# A nanobody against a DUF1805 domain-containing protein

The surface covered by this nanobody ran from an acidic helix of the target, a DUF1805 domain-containing protein, across a loop rich in glycine and hydrophobic residues, to a second helix. All structures and binding outcomes described here came from computation, and none was measured.

Target sequence: MIEMKPLMLDGHQVTAISVQLPKTSLLMVTTEKGYIMCGALDVGLLNERLASRGIIAGRALGVRTIDQLLEAPLESVTFAAEEMGIVPGMRGKDAILAML

Starting nanobody sequence: QVQLVESGGGSAQPGGSLRLSCAVSGSSSEIVIMGWFRQAPGKQRELVARIATSSGRINYADSVKGRFTISRDNGWNTVYLQSNSLKPEDSAVYYCNVKVYDPRERRTYEYWGQGTQVTVSS

Here is the predicted structure of the unmutated complex.
């Protein structure tokens, strides 16, 4: 099952995406500038091989719903996210708002 | 309340040096970015140098690479800008800038210093 829906955060519209797979969920909240994602996001790849793309992203581990993703601390972030002041430990919603 | 106190501005000859300092106080929240911006008359404010506190990664504007060095003390209470090989086009008001993440309010805040004038003779 795939769900994609608008989500309002402090008056800003962002997009929440959830994909139910066998024994796992893929979860993402995205904006025009960047996104946060569950543990499937390869932050290391984004920072190493794809660093020139300047991708603004972070991941949270152990989340199974969009609400959990928004409340969980980010385990790691891309270099471009860091340049905006998005850091490990920041809650997912707070990171999304910092991207806008 | 975060307070930024800048010092070290002034006049220089071409090829000279100045060292800017910015003391940051009054925050119990995490500083996530420290940096320097500048604005010349009739121009937009532009980034000069920035440090991300979590990793220590530094970014410089192309116009100052190799001439300016951003640094900080071990406690992240002071950020410095060593400005060498100064040119007349470096003349501007220089502003200290920090971003702070407050996990209790769940907000990122941006703070600016009052600005310090750097003037390089033409």
């Amino acid at each position: 099952m795939i769900e994609m829906k608008p989500l309002m955060l402090d008056g800003h519209q962002v997009t929440a995406i959830s994909v139910q797979l066998p024994k796992t969920s893929l979860l993402m909240v995205t904006t025009e500038k960047g996104y946060i994602m569950c543990g499937a996001l390869d932050v290391g790849l984004l920072n190493e091989r794809l660093a020139s793309r300047g991708i603004i992203a972070g991941r949270a581990l152990g989340v199974r719903t969009i609400d959990q993703l928004l409340e969980a601390p980010l385990e790691s972030v891309t270099f471009a996210a860091e340049e905006m002041g998005i850091v490990p430990g920041m809650r997912g919603k707070d990171a999304i708002l910092a991207m806008l | 309340q975060v307070q930024l106190v800048e010092s070290g501005g002034g006049s220089a000859q071409p090829g000279g040096s100045l060292r800017l300092s910015c003391a940051v106080s009054g925050s119990s929240s995490e500083i996530v970015i420290m940096g320097w911006f500048r604005q010349a008359p009739g121009k937009q404010r532009e980034l000069v140098a920035r440090i991300a506190t979590s990793s220590g990664r530094i970014n410089y504007a192309d116009s100052v690479k190799g001439r300016f060095t951003i640094s900080r003390d071990n406690g992240w209470n002071t950020v410095y800008l060593q400005s060498n090989s100064l040119k007349p086009e470096d003349s501007a008001v220089y502003y200290c800038n920090v971003k702070v993440y407050d996990p209790r309010e769940r907000r990122t805040y941006e703070y600016w210093g009052q600005g310090t004038q750097v003037t390089v003779s033409s």

Residues are numbered sequentially along each chain, not by an antibody scheme. Every replacement was made in the nanobody, and each mutant was built from and compared with the current lead, initially the starting design.

## CDR3 and the target's second helix

Mutant 1 combined E30D, S54A and Y101E. Binder E30 had grazed target V87, S54 had touched V87 and hydrogen-bonded to target E82, and Y101 had lain against target M90 and D94, hydrogen-bonding to the latter. The predicted effect was strongly negative. No reliable binding pose emerged, so new contacts could not be read. Trading an aromatic ring for a carboxylate beside D94 may have been costly, as may losing the serine hydroxyl.

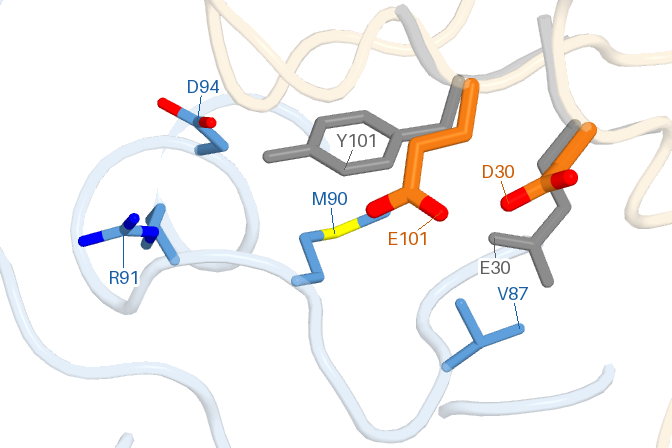
Binder Y101E and E30D near target V87, M90, R91 and D94, with the mutant laid onto the earlier pose and old side chains gray, new ones orange and target residues blue. Each close-up shows one of several predicted models, with close polar atoms joined by dashes; the text follows the consensus of the predictions, so the two can differ.

Mutant 2 carried T108I, at a CDR3 threonine that had only brushed target M90 and A98. It came out ahead in the prediction and became the current lead. The isoleucine settled against both residues and target G85. A larger, wholly nonpolar side chain probably suited this hydrophobic patch better than a hydroxyl-bearing one.

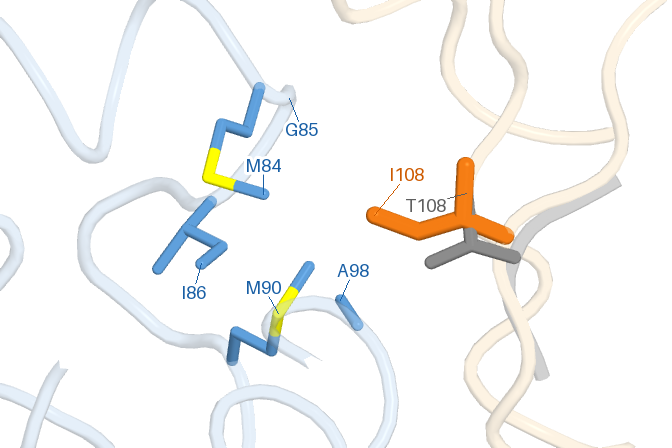
Binder T108I with target M84, G85, I86, M90 and A98.

Mutant 3 introduced I33R, S54Y and R106Q. Binder I33 had rested against target E83 and G85, and S54 against E82 and V87. R106 had touched target R91 and formed salt bridges with E71 and D94. This was a much poorer predicted binder. R33 and Y54 made hydrogen bonds involving backbone atoms at E83 and E82, respectively, and Y54 also reached P88. Q106 touched only D94, and binder N59 lost its packing against E83. Bulky replacements may have disturbed the fit along the acidic helix, though no single cause could be separated.

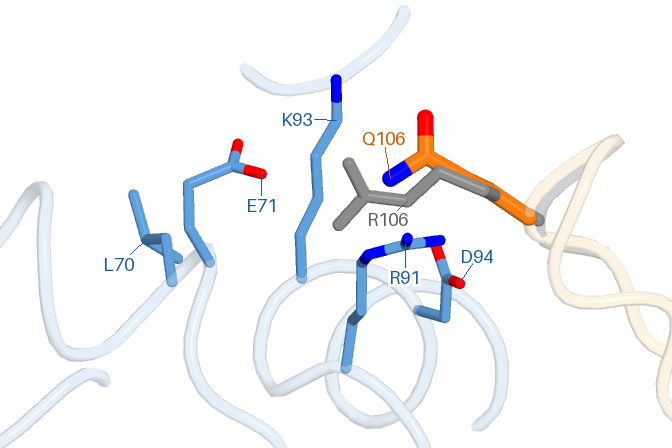
Binder R106Q with target L70, E71, R91, K93 and D94.

Mutant 4 paired A52F with R106G. The CDR2 alanine had touched target E82, while R106 still bridged to E71 and D94. The pair was computed to be favorable, and both replacements were carried forward. F52 lay across E82 and E83, whereas G106 hardly reached D94. Binder S54 lost its hydrogen bond to E82, and N59 largely let go of E83. The ring may have gained by covering the glutamates' nonpolar stems, or glycine may have relaxed CDR3. Either way, the arginine's salt bridges were dispensable in this combination.

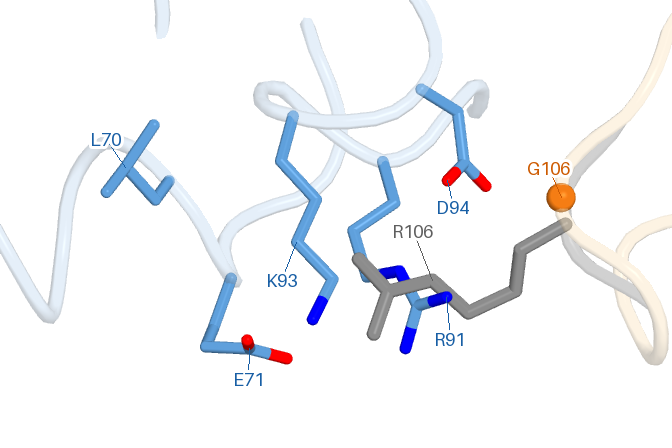
Binder R106G with target L70, E71, R91, K93 and D94.

## CDR2 and the acidic helix

Mutant 5 made the single replacement S55R. The serine had been hydrogen-bonded to target E82 through both side-chain and backbone interactions. The mutant came out behind in the prediction. R55 formed a salt bridge with E82, touched target F79 and hydrogen-bonded to the backbone of V77, while binder S54 regained its bond to E82. Despite the complementary charge, a long, flexible arginine apparently served less well than the serine's short-range hydrogen bonding.

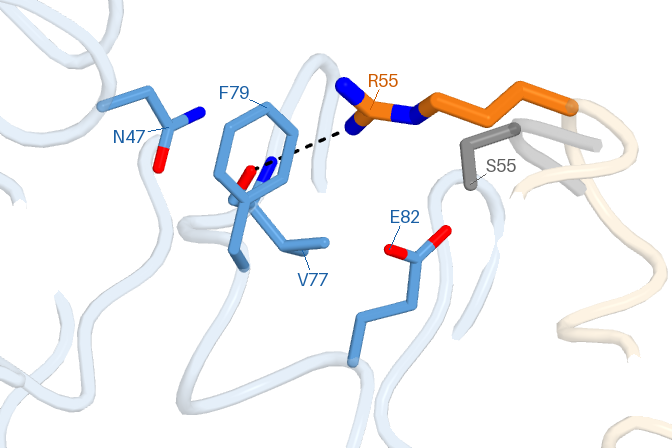
Binder S55R with target N47, V77, F79 and E82.

Mutant 6 brought together F52Y, S54T and N59Y. Binder F52 had covered target E82 and E83, S54 had touched V87, and N59 had been at the fringe of E83. The predicted effect was negative. Y52 kept the same partners and T54 added target P88, but Y59 found no lasting partner. The unchanged S55 lost its backbone hydrogen bond to E82, suggesting that added bulk had shifted CDR2.

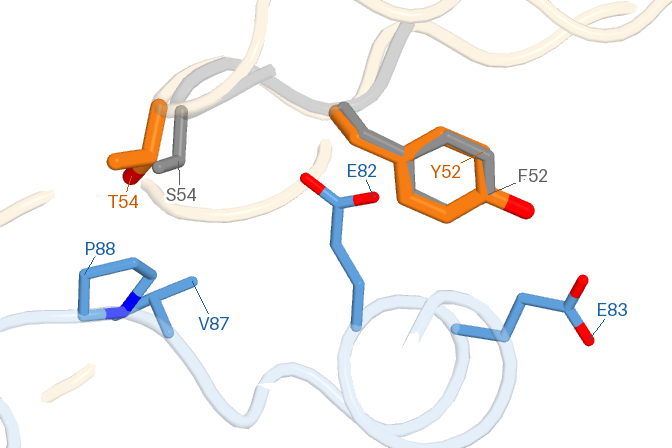
Binder F52Y and S54T with target E82, E83, V87 and P88.

## Around the target's central loop

Mutant 7 carried Y101F. In the current lead, this tyrosine had sat against target M90 and D94, hydrogen-bonding to D94 and the backbone of R91. The replacement was computed to be unfavorable. Phenylalanine preserved the packing but lost the hydrogen bonds, and binder I33 slipped off target G85. Since only the hydroxyl had been removed, it probably helped fix the ring in place.

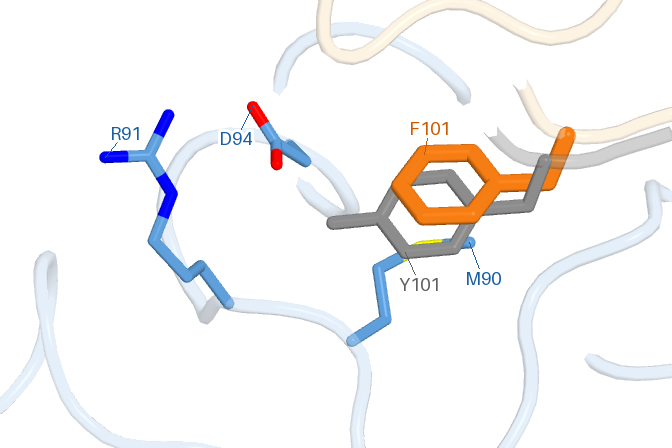
Binder Y101F with target M90, R91 and D94.

Mutant 8 tested E30I, at a CDR1 glutamate that by then had no persistent contact with the target. The prediction was essentially unchanged, and the current lead stayed. The isoleucine did not engage the target either, which probably explained why swapping charge for hydrophobicity mattered so little.

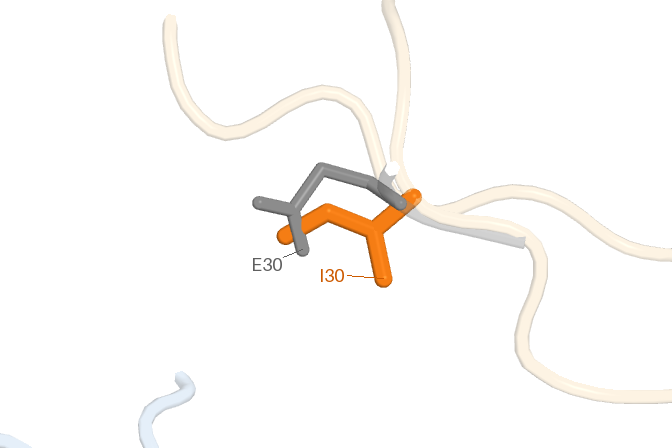
Binder E30I, with no target residue close enough to be drawn.

Mutant 9 combined E30I with V32A and V100A. Of the old residues, only V32 had been in steady contact, against target G85 and V87. The result was a better predicted binder, and all three replacements entered the current lead. A32 kept the valine's partners, A100 stayed off the target, and I30 now reached target V87 and G89. Binder S54 moved from V87 to P88, S55 gained F79 and I108 gained I86, while I33 lost G85. Because E30I alone had been neutral, one or both alanines probably let the binder settle differently, bringing I30 onto the loop.

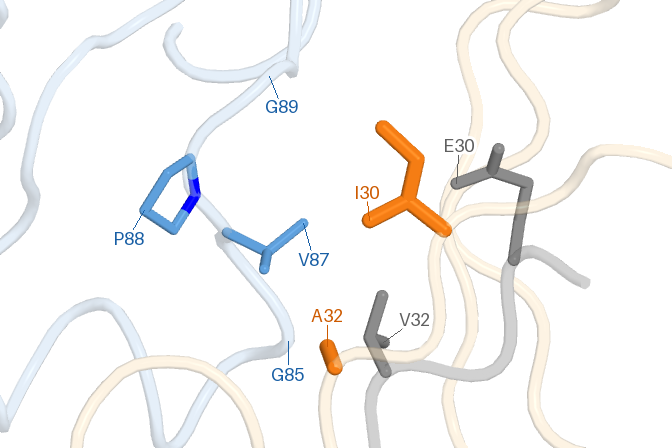
Binder V32A and E30I with target G85, V87, P88 and G89.

## The target's F79, E82 and E83

Mutant 10 paired S55K with R57M. Binder S55 had touched target F79 and hydrogen-bonded to E82. R57 had lain against F79, hydrogen-bonded to its backbone and formed salt bridges with E82 and E83. The mutant fell behind in the prediction. K55 merely skimmed target N47, and M57 retained only packing with F79. Binder R50 and K99 picked up polar contacts to E83, and S54 to E82, but these apparently did not make up for the lost network.

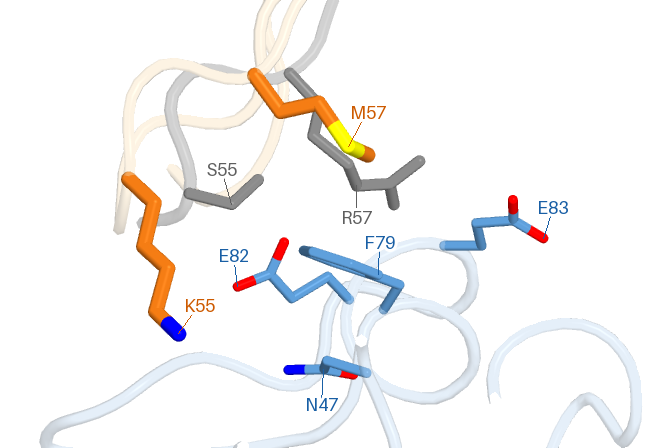
Binder R57M and S55K with target N47, F79, E82 and E83.

Mutant 11 introduced S54K, S55Y and G106R. Binder S54 had touched target P88, S55 had engaged F79 and E82, and G106 had scarcely met D94. The combination was computed to be unfavorable. K54 stayed against P88, and R106 recovered its salt bridges with E71 and D94. Y55 touched target V77, F79 and E82, but hydrogen-bonded to the V77 backbone instead of E82. As with the other large residues at 55, losing the serine's bonds was a plausible cost, though it was not isolated here.

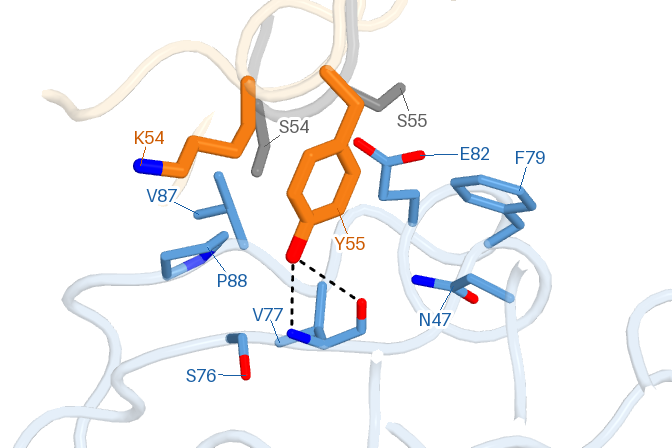
Binder S55Y and S54K with target N47, S76, V77, F79, E82, V87 and P88.

## CDR1 and its neighbors across the interface

Mutant 12 carried I30H, A32L and R57Y. Binder I30 had rested against target V87 and G89, A32 against G85 and V87, and R57 had engaged F79, E82 and E83. It came out far behind in the prediction. The mutant could not be placed on the target with confidence. Crowding at position 32, a more polar residue at 30 and the loss of positive charge at 57 were all possible causes.

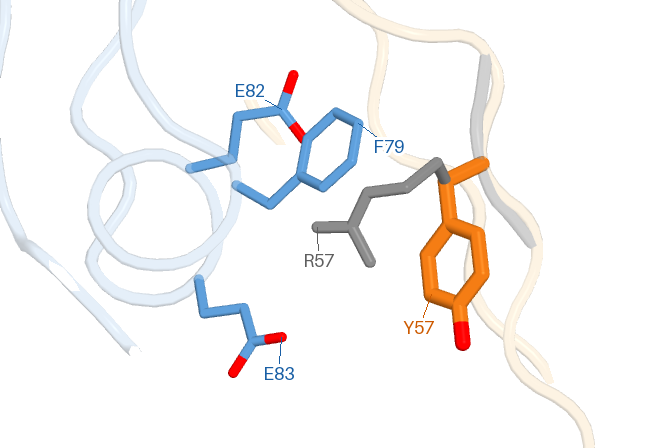
Binder R57Y near target F79, E82 and E83, with the mutant laid onto the earlier pose.

Mutant 13 combined I33L and Y101T. The isoleucine had touched target E83, and the tyrosine had lain against M90 while hydrogen-bonding to D94. The predicted effect was large and negative. L33 kept E83, and binder K99 gained a bond to that residue's backbone, but T101 only grazed G85 and M90. Binder I30 left the target loop, and A32 lost V87. Threonine was probably too short to do the tyrosine's job, although I33L may have contributed.

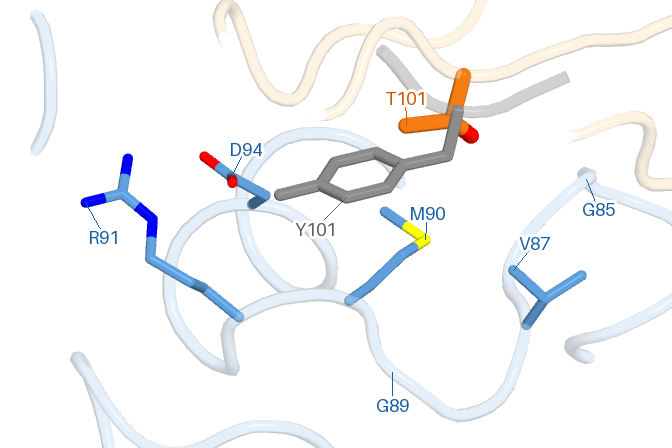
Binder Y101T with target G85, V87, G89, M90, R91 and D94.

Mutant 14 changed the same tyrosine alone, as Y101R, at its site against target M90 and D94. It was a far poorer predicted binder. The arginine touched M90 but formed no salt bridge with D94. Binder I30 again left the loop and A32 lost V87, despite new contacts from R50 and K99 to E83 and from S54 to V87. The rigid tyrosine therefore seemed to support the seating of CDR1 as well as making its own contacts.

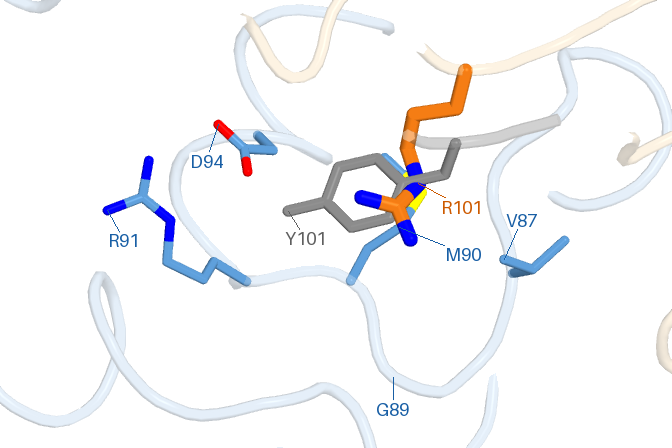
Binder Y101R with target V87, G89, M90, R91 and D94.

Mutant 15 paired I31P with R57Y. Binder I31 had only lightly touched target V87, whereas R57 had held F79 and the neighboring glutamates. The pair was computed to be highly unfavorable. Neither new residue kept a stable contact. Binder S54 gained a backbone hydrogen bond with E82, but I30 lost V87 and G89, and A32 lost V87. Proline may have distorted CDR1, while tyrosine could not supply the arginine's salt bridges.

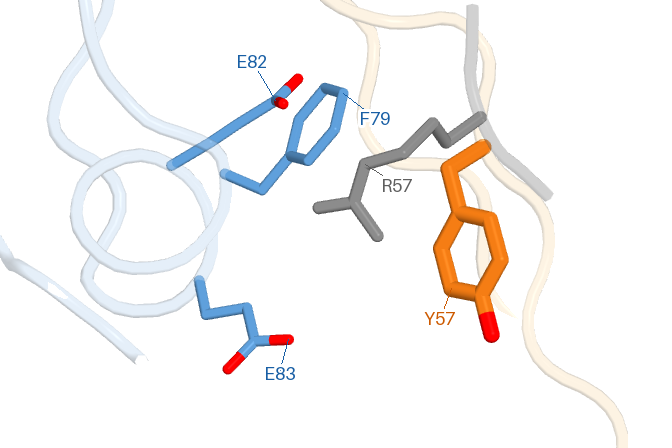
Binder R57Y with target F79, E82 and E83.

Mutant 16 introduced A32H, R57N and I108L. Binder A32 had sat against target G85 and V87, R57 had engaged F79, E82 and E83, and I108 had covered G85, I86 and M90. The prediction put it far behind the current lead. H32 kept its partners and added E82, including a hydrogen bond to its backbone. However, N57 hardly reached F79 and E82, L108 kept only G85, I30 lost V87 and I33 lost E83. The cost was plausibly spread across several weakened parts of the interface.

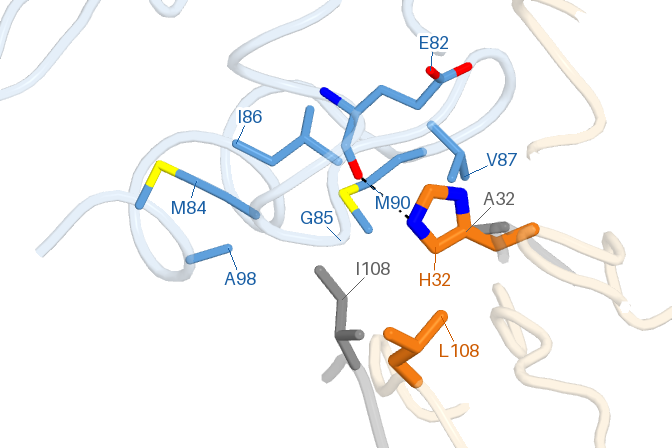
Binder A32H and I108L with target E82, M84, G85, I86, V87, M90 and A98.

## What this surface asks of a binder

The best design overall was mutant 9, which differed from the start by E30I, V32A, A52F, V100A, R106G and T108I. It was a far better predicted binder than the starting nanobody, with a confidently modelled interface.

Final nanobody sequence: QVQLVESGGGSAQPGGSLRLSCAVSGSSSIIAIMGWFRQAPGKQRELVARIFTSSGRINYADSVKGRFTISRDNGWNTVYLQSNSLKPEDSAVYYCNVKAYDPREGRIYEYWGQGTQVTVSS

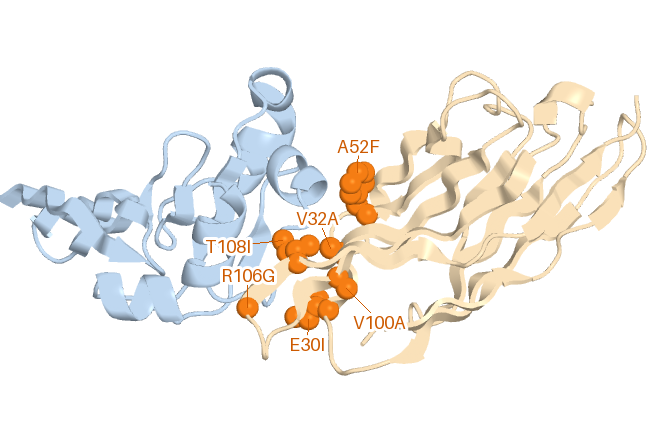
The final complex, with the target pale blue, the binder pale orange and side chains that differ from the start shown as orange spheres.

On the acidic helix, the predictions favored a small hydrogen-bonding serine at binder position 55 for target E82. They also favored an arginine at 57 spanning F79, E82 and E83, although it was never replaced alone. Phenylalanine at 52, introduced together with glycine at 106, covered the glutamates, with I33 alongside E83.

Along the target loop, the predictions favored closely fitted nonpolar side chains: isoleucine at binder position 108 against G85, I86 and M90, and isoleucine at 30 against V87 and G89 when accompanied by alanines at 32 and 100. At 101 they favored tyrosine, with its ring against target M90 and its hydroxyl bonded to D94.

The changes to avoid, on these predictions, were replacing Y101, enlarging S55, and combinations that removed R57 or put bulk at 32. Added positive charge was no dependable route to this acidic surface, since mutants that gained salt bridges still fell behind when they gave up close, well-placed contacts.